Side chains at a nanobody interface with acyl carrier protein

Target, a bacterial acyl carrier protein: MSVDTKVKDILLEILDIKEEDIVPTATFIDDLGATSIDLVEIFTAFENTFNVRIDSQAGGKVKTVQDAIDLVQAALTQKGAAS

Starting nanobody, numbered sequentially along the chain: EVQLVESGGGLVQPGGSLRLSCAASGRTSSIKAMAWFRQAPGQEREFVAGIRLKFNVILYADSVRGRFTNSRDNSKNTLYLQMNSLRAEDTAVYYCAARTKSGSLRYIIRGEDLYWGQGTLVTVSS

The predicted pose of the binder on its target:
């Protein structure tokens, strides 16, 4: 299952949104209606699902769905390089 | 319908530890999130710790972060609260709560649409 698909599944479970709302340019706060608590929950779900660590500064720069996907892919690349 | 029964409360000295349990029964497969709340005399019930069962996301109130650990067994039927480094201000009736409706943990934190247990008393006193 791809990073994109797993990210989409997490967003659908946590946020009250439809699958068609999840496009790369959609912003979490303005377009998807996420609160700060929702973002904490989402990033924790990413860490648990992908078995990675996401530092708070990197997470704080995420605005869009694509930003989140890129962050997870970068974390996975770093994890694979260290193994 | 969901039923929740808390246990493990008691009297403990400051700095001590207790482990609370919450046994869920009924339609437990419908539970999406669970939480611990507490209520001290004369205070409003406050959120302590919560868990989203899918993805195993755990959130804590700032007042207990680092001292309390929320966990559950593999069956998903029992929620635990390991309380370490207890202080007098932790004295309260501790309630287990469960939510069967979908949505983020913000709704369980707000106390919205929850099933409640009867509570278990924790007293921290020298």

All structures and binding effects described here were predicted by computation, and none was measured.

1. Swapped into the starting design, Gly103 to Met and Arg106 to Glu severely impaired predicted binding. No reliable pose emerged. In the binder's CDR3, Gly103 had grazed target Glu13 and Ile14, while Arg106 had packed against target Thr35 and formed a salt bridge with Asp38. Added bulk, reversed charge or both could have been responsible.

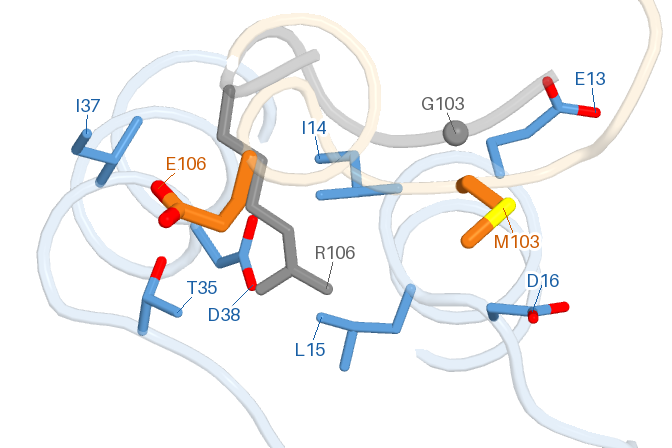
Gly103 to Met and Arg106 to Glu near target Glu13, Ile14, Thr35 and Asp38, with old side chains gray, new ones orange and target residues blue. In every panel, a dashed line is a polar contact in that particular model; a bond that most other predictions lack is treated as absent in the text.

2. The substitutions were Arg52 to His and Phe55 to Gln, both in CDR2; the modelled hold became far looser. Arg52 had formed salt bridges with target Glu13 and Glu41, and Phe55 had rested on the target's helical Ile10, Glu13 and Ala45. Removing a positive charge and a hydrophobic ring together left no dependable pose.

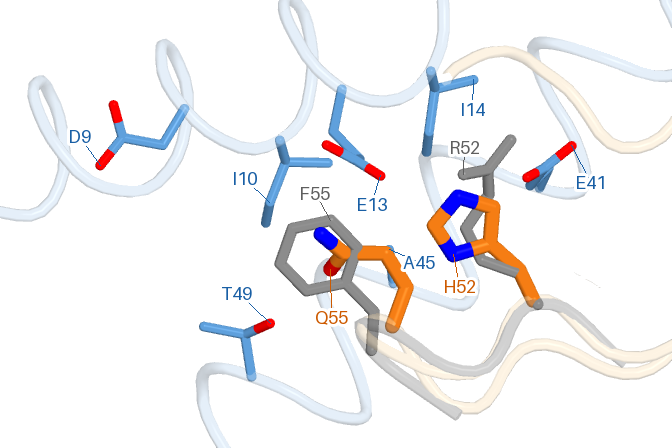
Arg52 to His and Phe55 to Gln, with target Ile10, Glu13, Glu41 and Ala45.

3. With Arg52 to Tyr and Phe55 to Tyr, predicted affinity went up. Tyr52 traded the salt bridges for a hydrogen bond and packing with target Glu13, while Tyr55 kept the old ring's contacts. Target Glu13 also lost binder Lys54 but gained a salt bridge from Lys32 and a backbone hydrogen bond from Gly103. Neither substitution could be credited alone, and both entered the current lead.

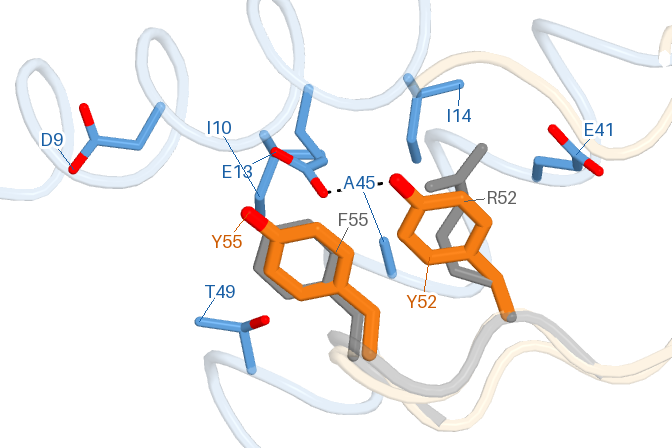
Arg52 to Tyr and Phe55 to Tyr, with target Ile10, Glu13, Glu41 and Ala45.

4. The variant with Tyr55 to Asp and Leu59 to Phe performed far worse than the current lead in the predictions. It had no credible pose. Aspartate put a negative charge where the ring had touched target Ile10 and Glu13, a likely mismatch, although enlarging binder Leu59 against target Glu41 may also have mattered.

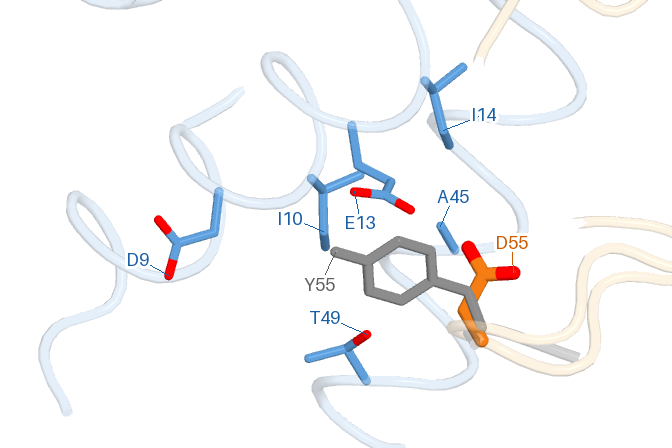
Tyr55 to Asp laid onto the earlier design's pose, with target Ile10, Glu13 and Ala45.

5. For Leu105 to Met, the computed outcome was negative for binding. Both CDR3 residues packed against target Glu41 and hydrogen-bonded to it through their backbone. Binder Leu59 lost Glu41, while Lys54 and Tyr55 gained packing elsewhere, so the contacts offered no clear explanation.

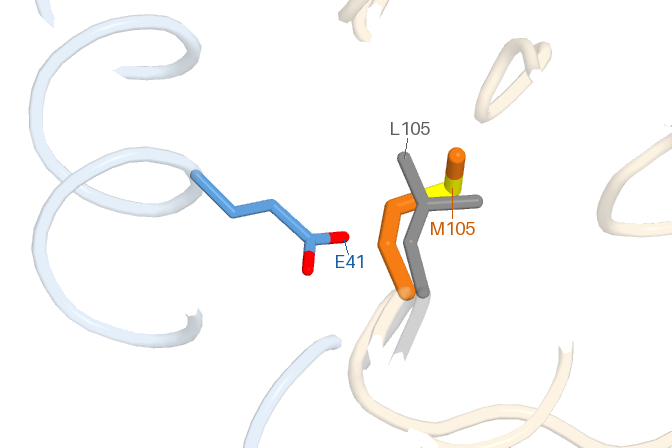
Leu105 to Met beside target Glu41.

6. Introduced into the current lead, Tyr55 to His sharply weakened predicted binding. The model could not place the binder reliably. Histidine's ring is aromatic but smaller and more polar, suggesting that the patch around target Ile10 and Ala45 needed a broader hydrophobic face.

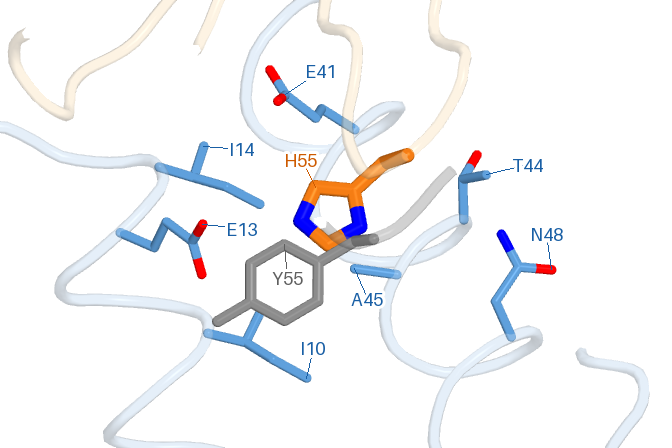
Tyr55 to His, with target Ile10, Glu13 and Ala45.

7. The substitution was Ser102 to Arg, in CDR3; the modelled hold became tighter. Serine had only brushed target Glu13. Arginine packed against it, formed a salt bridge with Asp16 in the adjoining target loop, and hydrogen-bonded to the backbone of target Leu12 and Ile17. Its reach and positive charge apparently suited this acidic site, and the variant became the current lead.

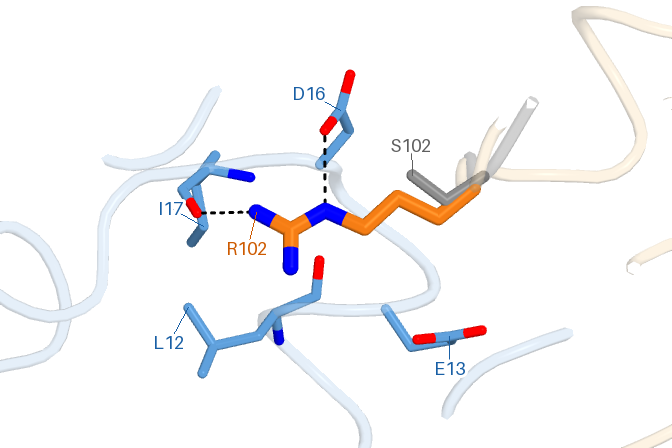
Ser102 to Arg, with target Leu12, Glu13, Asp16 and Ile17.

8. With Tyr55 to Arg and Ser104 to Arg, predicted affinity fell steeply. No trustworthy pose remained. Besides removing the ring, the pair replaced a small serine that had hydrogen-bonded to target Asp38, Glu41 and the Ile14 backbone. Positive charge evidently was not enough, even against an acidic target.

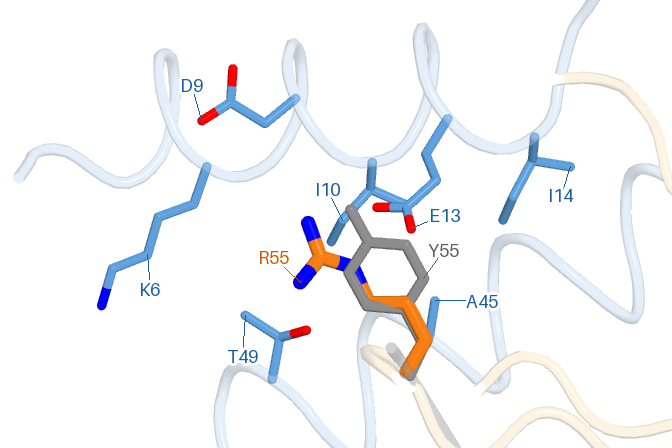
Tyr55 to Arg, with target Ile10, Glu13, Ile14 and Ala45.

9. The variant with Arg102 to Leu and Arg106 to Leu was predicted to perform far worse than the current lead. The salt bridges to target Asp16 and Asp38 vanished, and the pose shifted. Leu102 merely packed on target Asp16, while Leu106 contacted target Glu41. Hydrophobic side chains seemed poor replacements for the two charges.

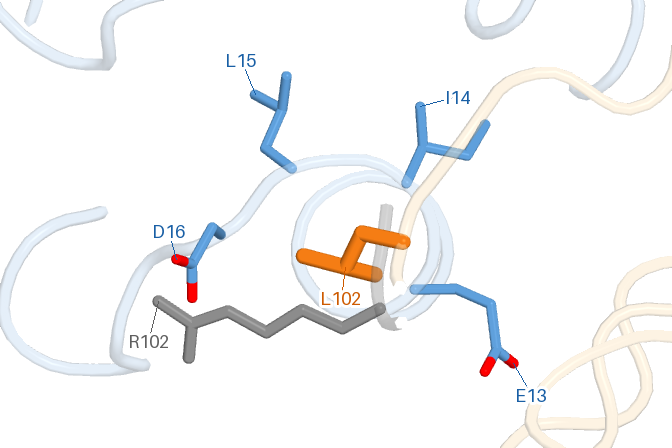
Arg102 to Leu, with the old binder laid onto the new pose near target Glu13 and Asp16.

10. For Ile109 to Val, in CDR3, the computed effect on binding was negative. Isoleucine had lightly touched target Ile37, and the shorter valine made no lasting contact. The pose shifted, separating binder Tyr55 from target Ile10 and breaking the Lys32 salt bridge. Isoleucine may have helped support the loop.

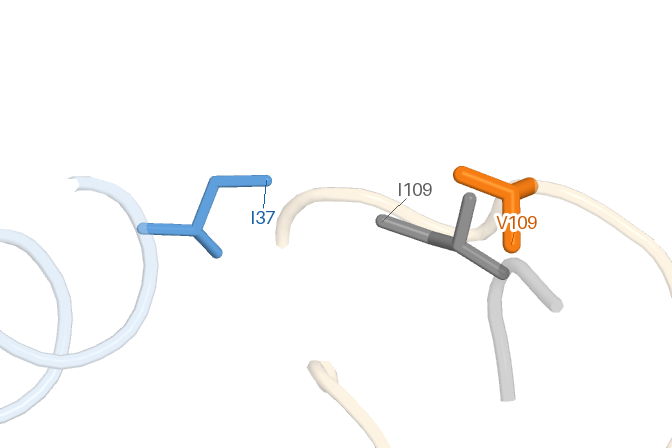
Ile109 to Val beside target Ile37.

11. Placed in the current lead, Gly103 to Lys greatly impaired predicted binding. Glycine had made a backbone-to-backbone hydrogen bond with target Glu13, whereas the lysine variant had no reliable pose. This close approach probably required glycine's small size or backbone flexibility.

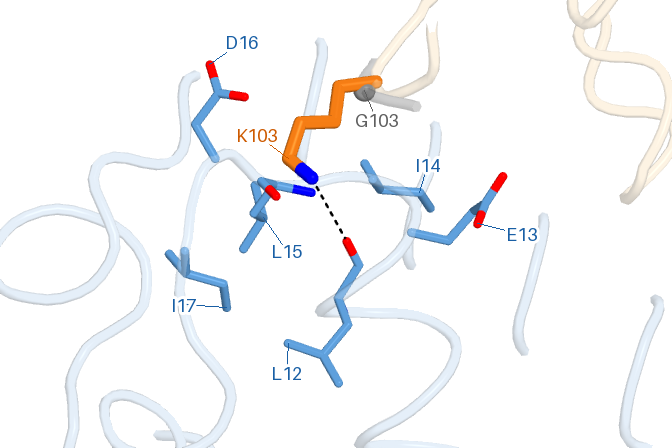
Gly103 to Lys, with target Glu13, Ile14 and Asp16.

12. The substitution was Gly103 to Arg; the modelled hold became much looser. Again the backbone contact with target Glu13 gave way to an uncertain pose. As with methionine and lysine, a long side chain may simply not have fitted, despite the acidic neighbours.

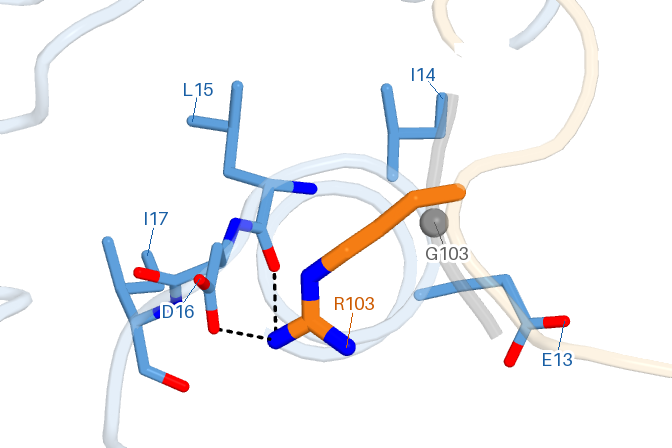
Gly103 to Arg, with target Glu13, Ile14 and Asp16.

13. With Tyr52 to Gly, predicted affinity went down. Tyrosine's hydrogen bond and packing with target Glu13 disappeared, as did contacts from binder Lys32, Tyr55 and Leu59, although Lys54 regained Glu13. Removing the whole side chain may have left a gap or loosened CDR2.

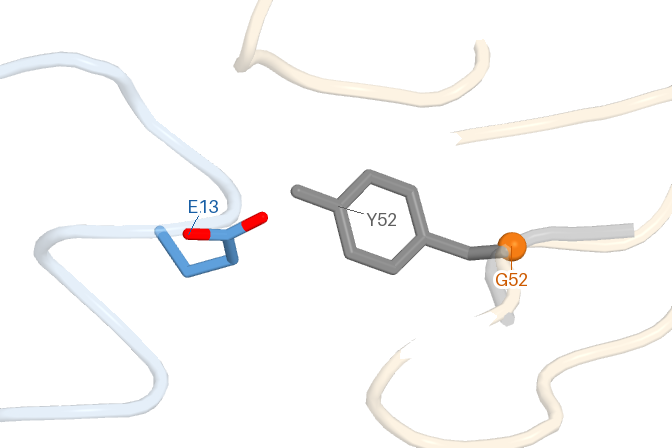
Tyr52 to Gly beside target Glu13.

14. The Arg102 to Ala variant performed worse than the current lead in the predictions. Like the original serine, alanine only skimmed target Glu13. This supported the inference that arginine helped by reaching target Asp16 and the nearby backbone.

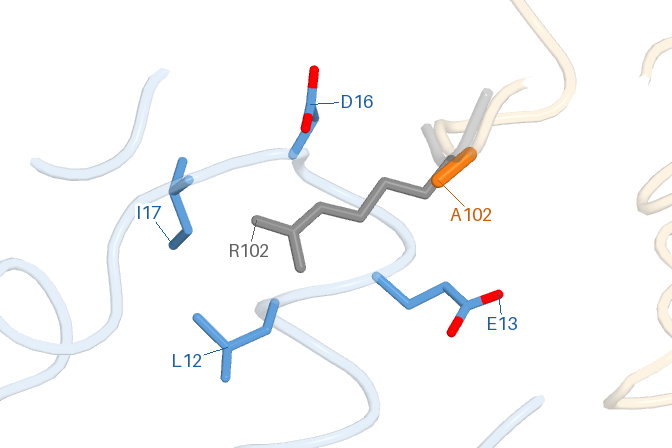
Arg102 to Ala, with target Leu12, Glu13, Asp16 and Ile17.

15. For Tyr55 to Asn, the computed outcome was strongly negative for binding. No convincing pose was found. Small, polar asparagine presumably could not cover target Ile10, Ile14 and Ala45 as tyrosine had, echoing the histidine result.

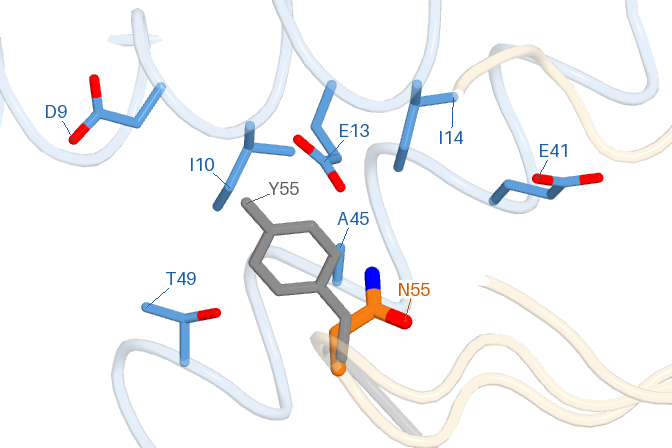
Tyr55 to Asn laid onto the earlier design's pose, with target Ile10, Ile14 and Ala45.

16. Swapped into the current lead, Arg106 to Glu impaired predicted binding. Glutamate hydrogen-bonded to target Thr35 and packed on Ile37, but the salt bridge with target Asp38 became a likely repulsion. Binder Ser104 also lost its hydrogen bond to target Glu41. The pose survived, hinting that Met103 had contributed to the larger loss in trial 1, albeit in a different background.

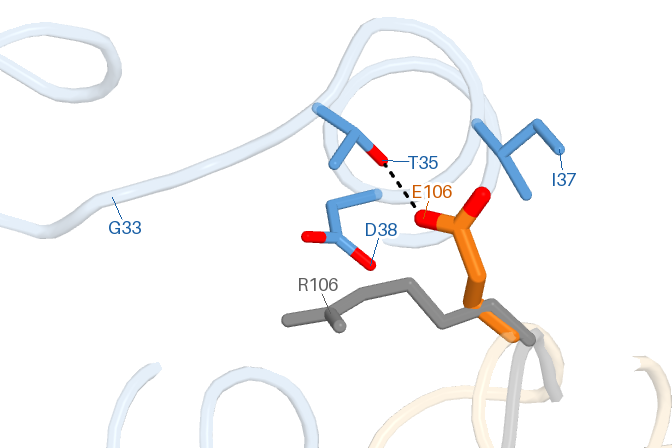
Arg106 to Glu, with target Thr35, Ile37 and Asp38.

17. The substitution was Tyr52 to Gln; the modelled hold became tighter, and this variant became the current lead. Glutamine gave up tyrosine's hydrogen bond and only grazed target Glu13 and Glu41. Binder Lys32, Tyr55 and Leu59 lost the same contacts as with glycine, and Lys54 again regained Glu13. Here, however, binder Arg102 gained hydrogen bonds to the backbone of target Glu13 and Leu15, so the benefit may have been indirect.

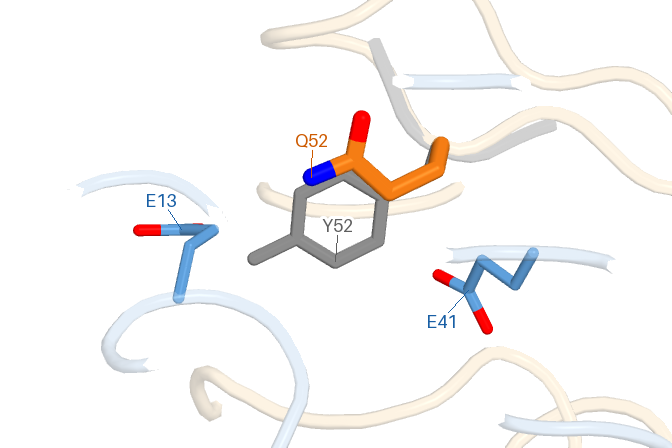
Tyr52 to Gln, with target Glu13 and Glu41.

The best design overall carried Arg52 to Gln, Phe55 to Tyr and Ser102 to Arg. It was predicted to bind far better than the starting nanobody, with a confidently modelled interface.

Final sequence: EVQLVESGGGLVQPGGSLRLSCAASGRTSSIKAMAWFRQAPGQEREFVAGIQLKYNVILYADSVRGRFTNSRDNSKNTLYLQMNSLRAEDTAVYYCAARTKRGSLRYIIRGEDLYWGQGTLVTVSS

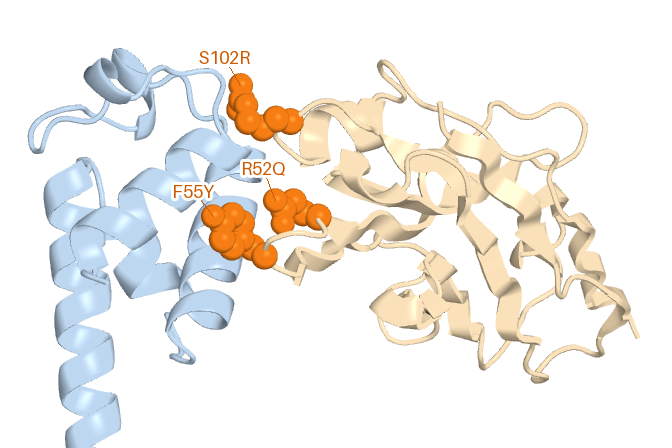
The final complex, with the target pale blue, the binder pale orange and side chains that differ from the start as orange spheres.

Against this target, the predictions favored a large aromatic ring at binder position 55, covering target Ile10, Glu13 and Ala45. Binder Val57 packed alongside on target Glu41, Thr44 and Ala45, and the backbone at positions 55 and 56 hydrogen-bonded to target Asn48. In CDR3, they favored arginines at 102 and 106, paired with target Asp16 and Asp38. Between these, Gly103, Ser104 and Leu105 made backbone hydrogen bonds to target Glu13, Ile14 and Glu41. Glutamine did best at binder position 52, despite little direct contact.

The predictions disfavored long side chains at binder position 103, smaller polar or charged replacements at 55, loss of either CDR3 arginine, and glycine at 52. Even conservative substitutions of Leu105 and Ile109 were costly. Positive charge appeared to help where it had room to reach an acidic partner without disturbing the aromatic packing or the close backbone contacts.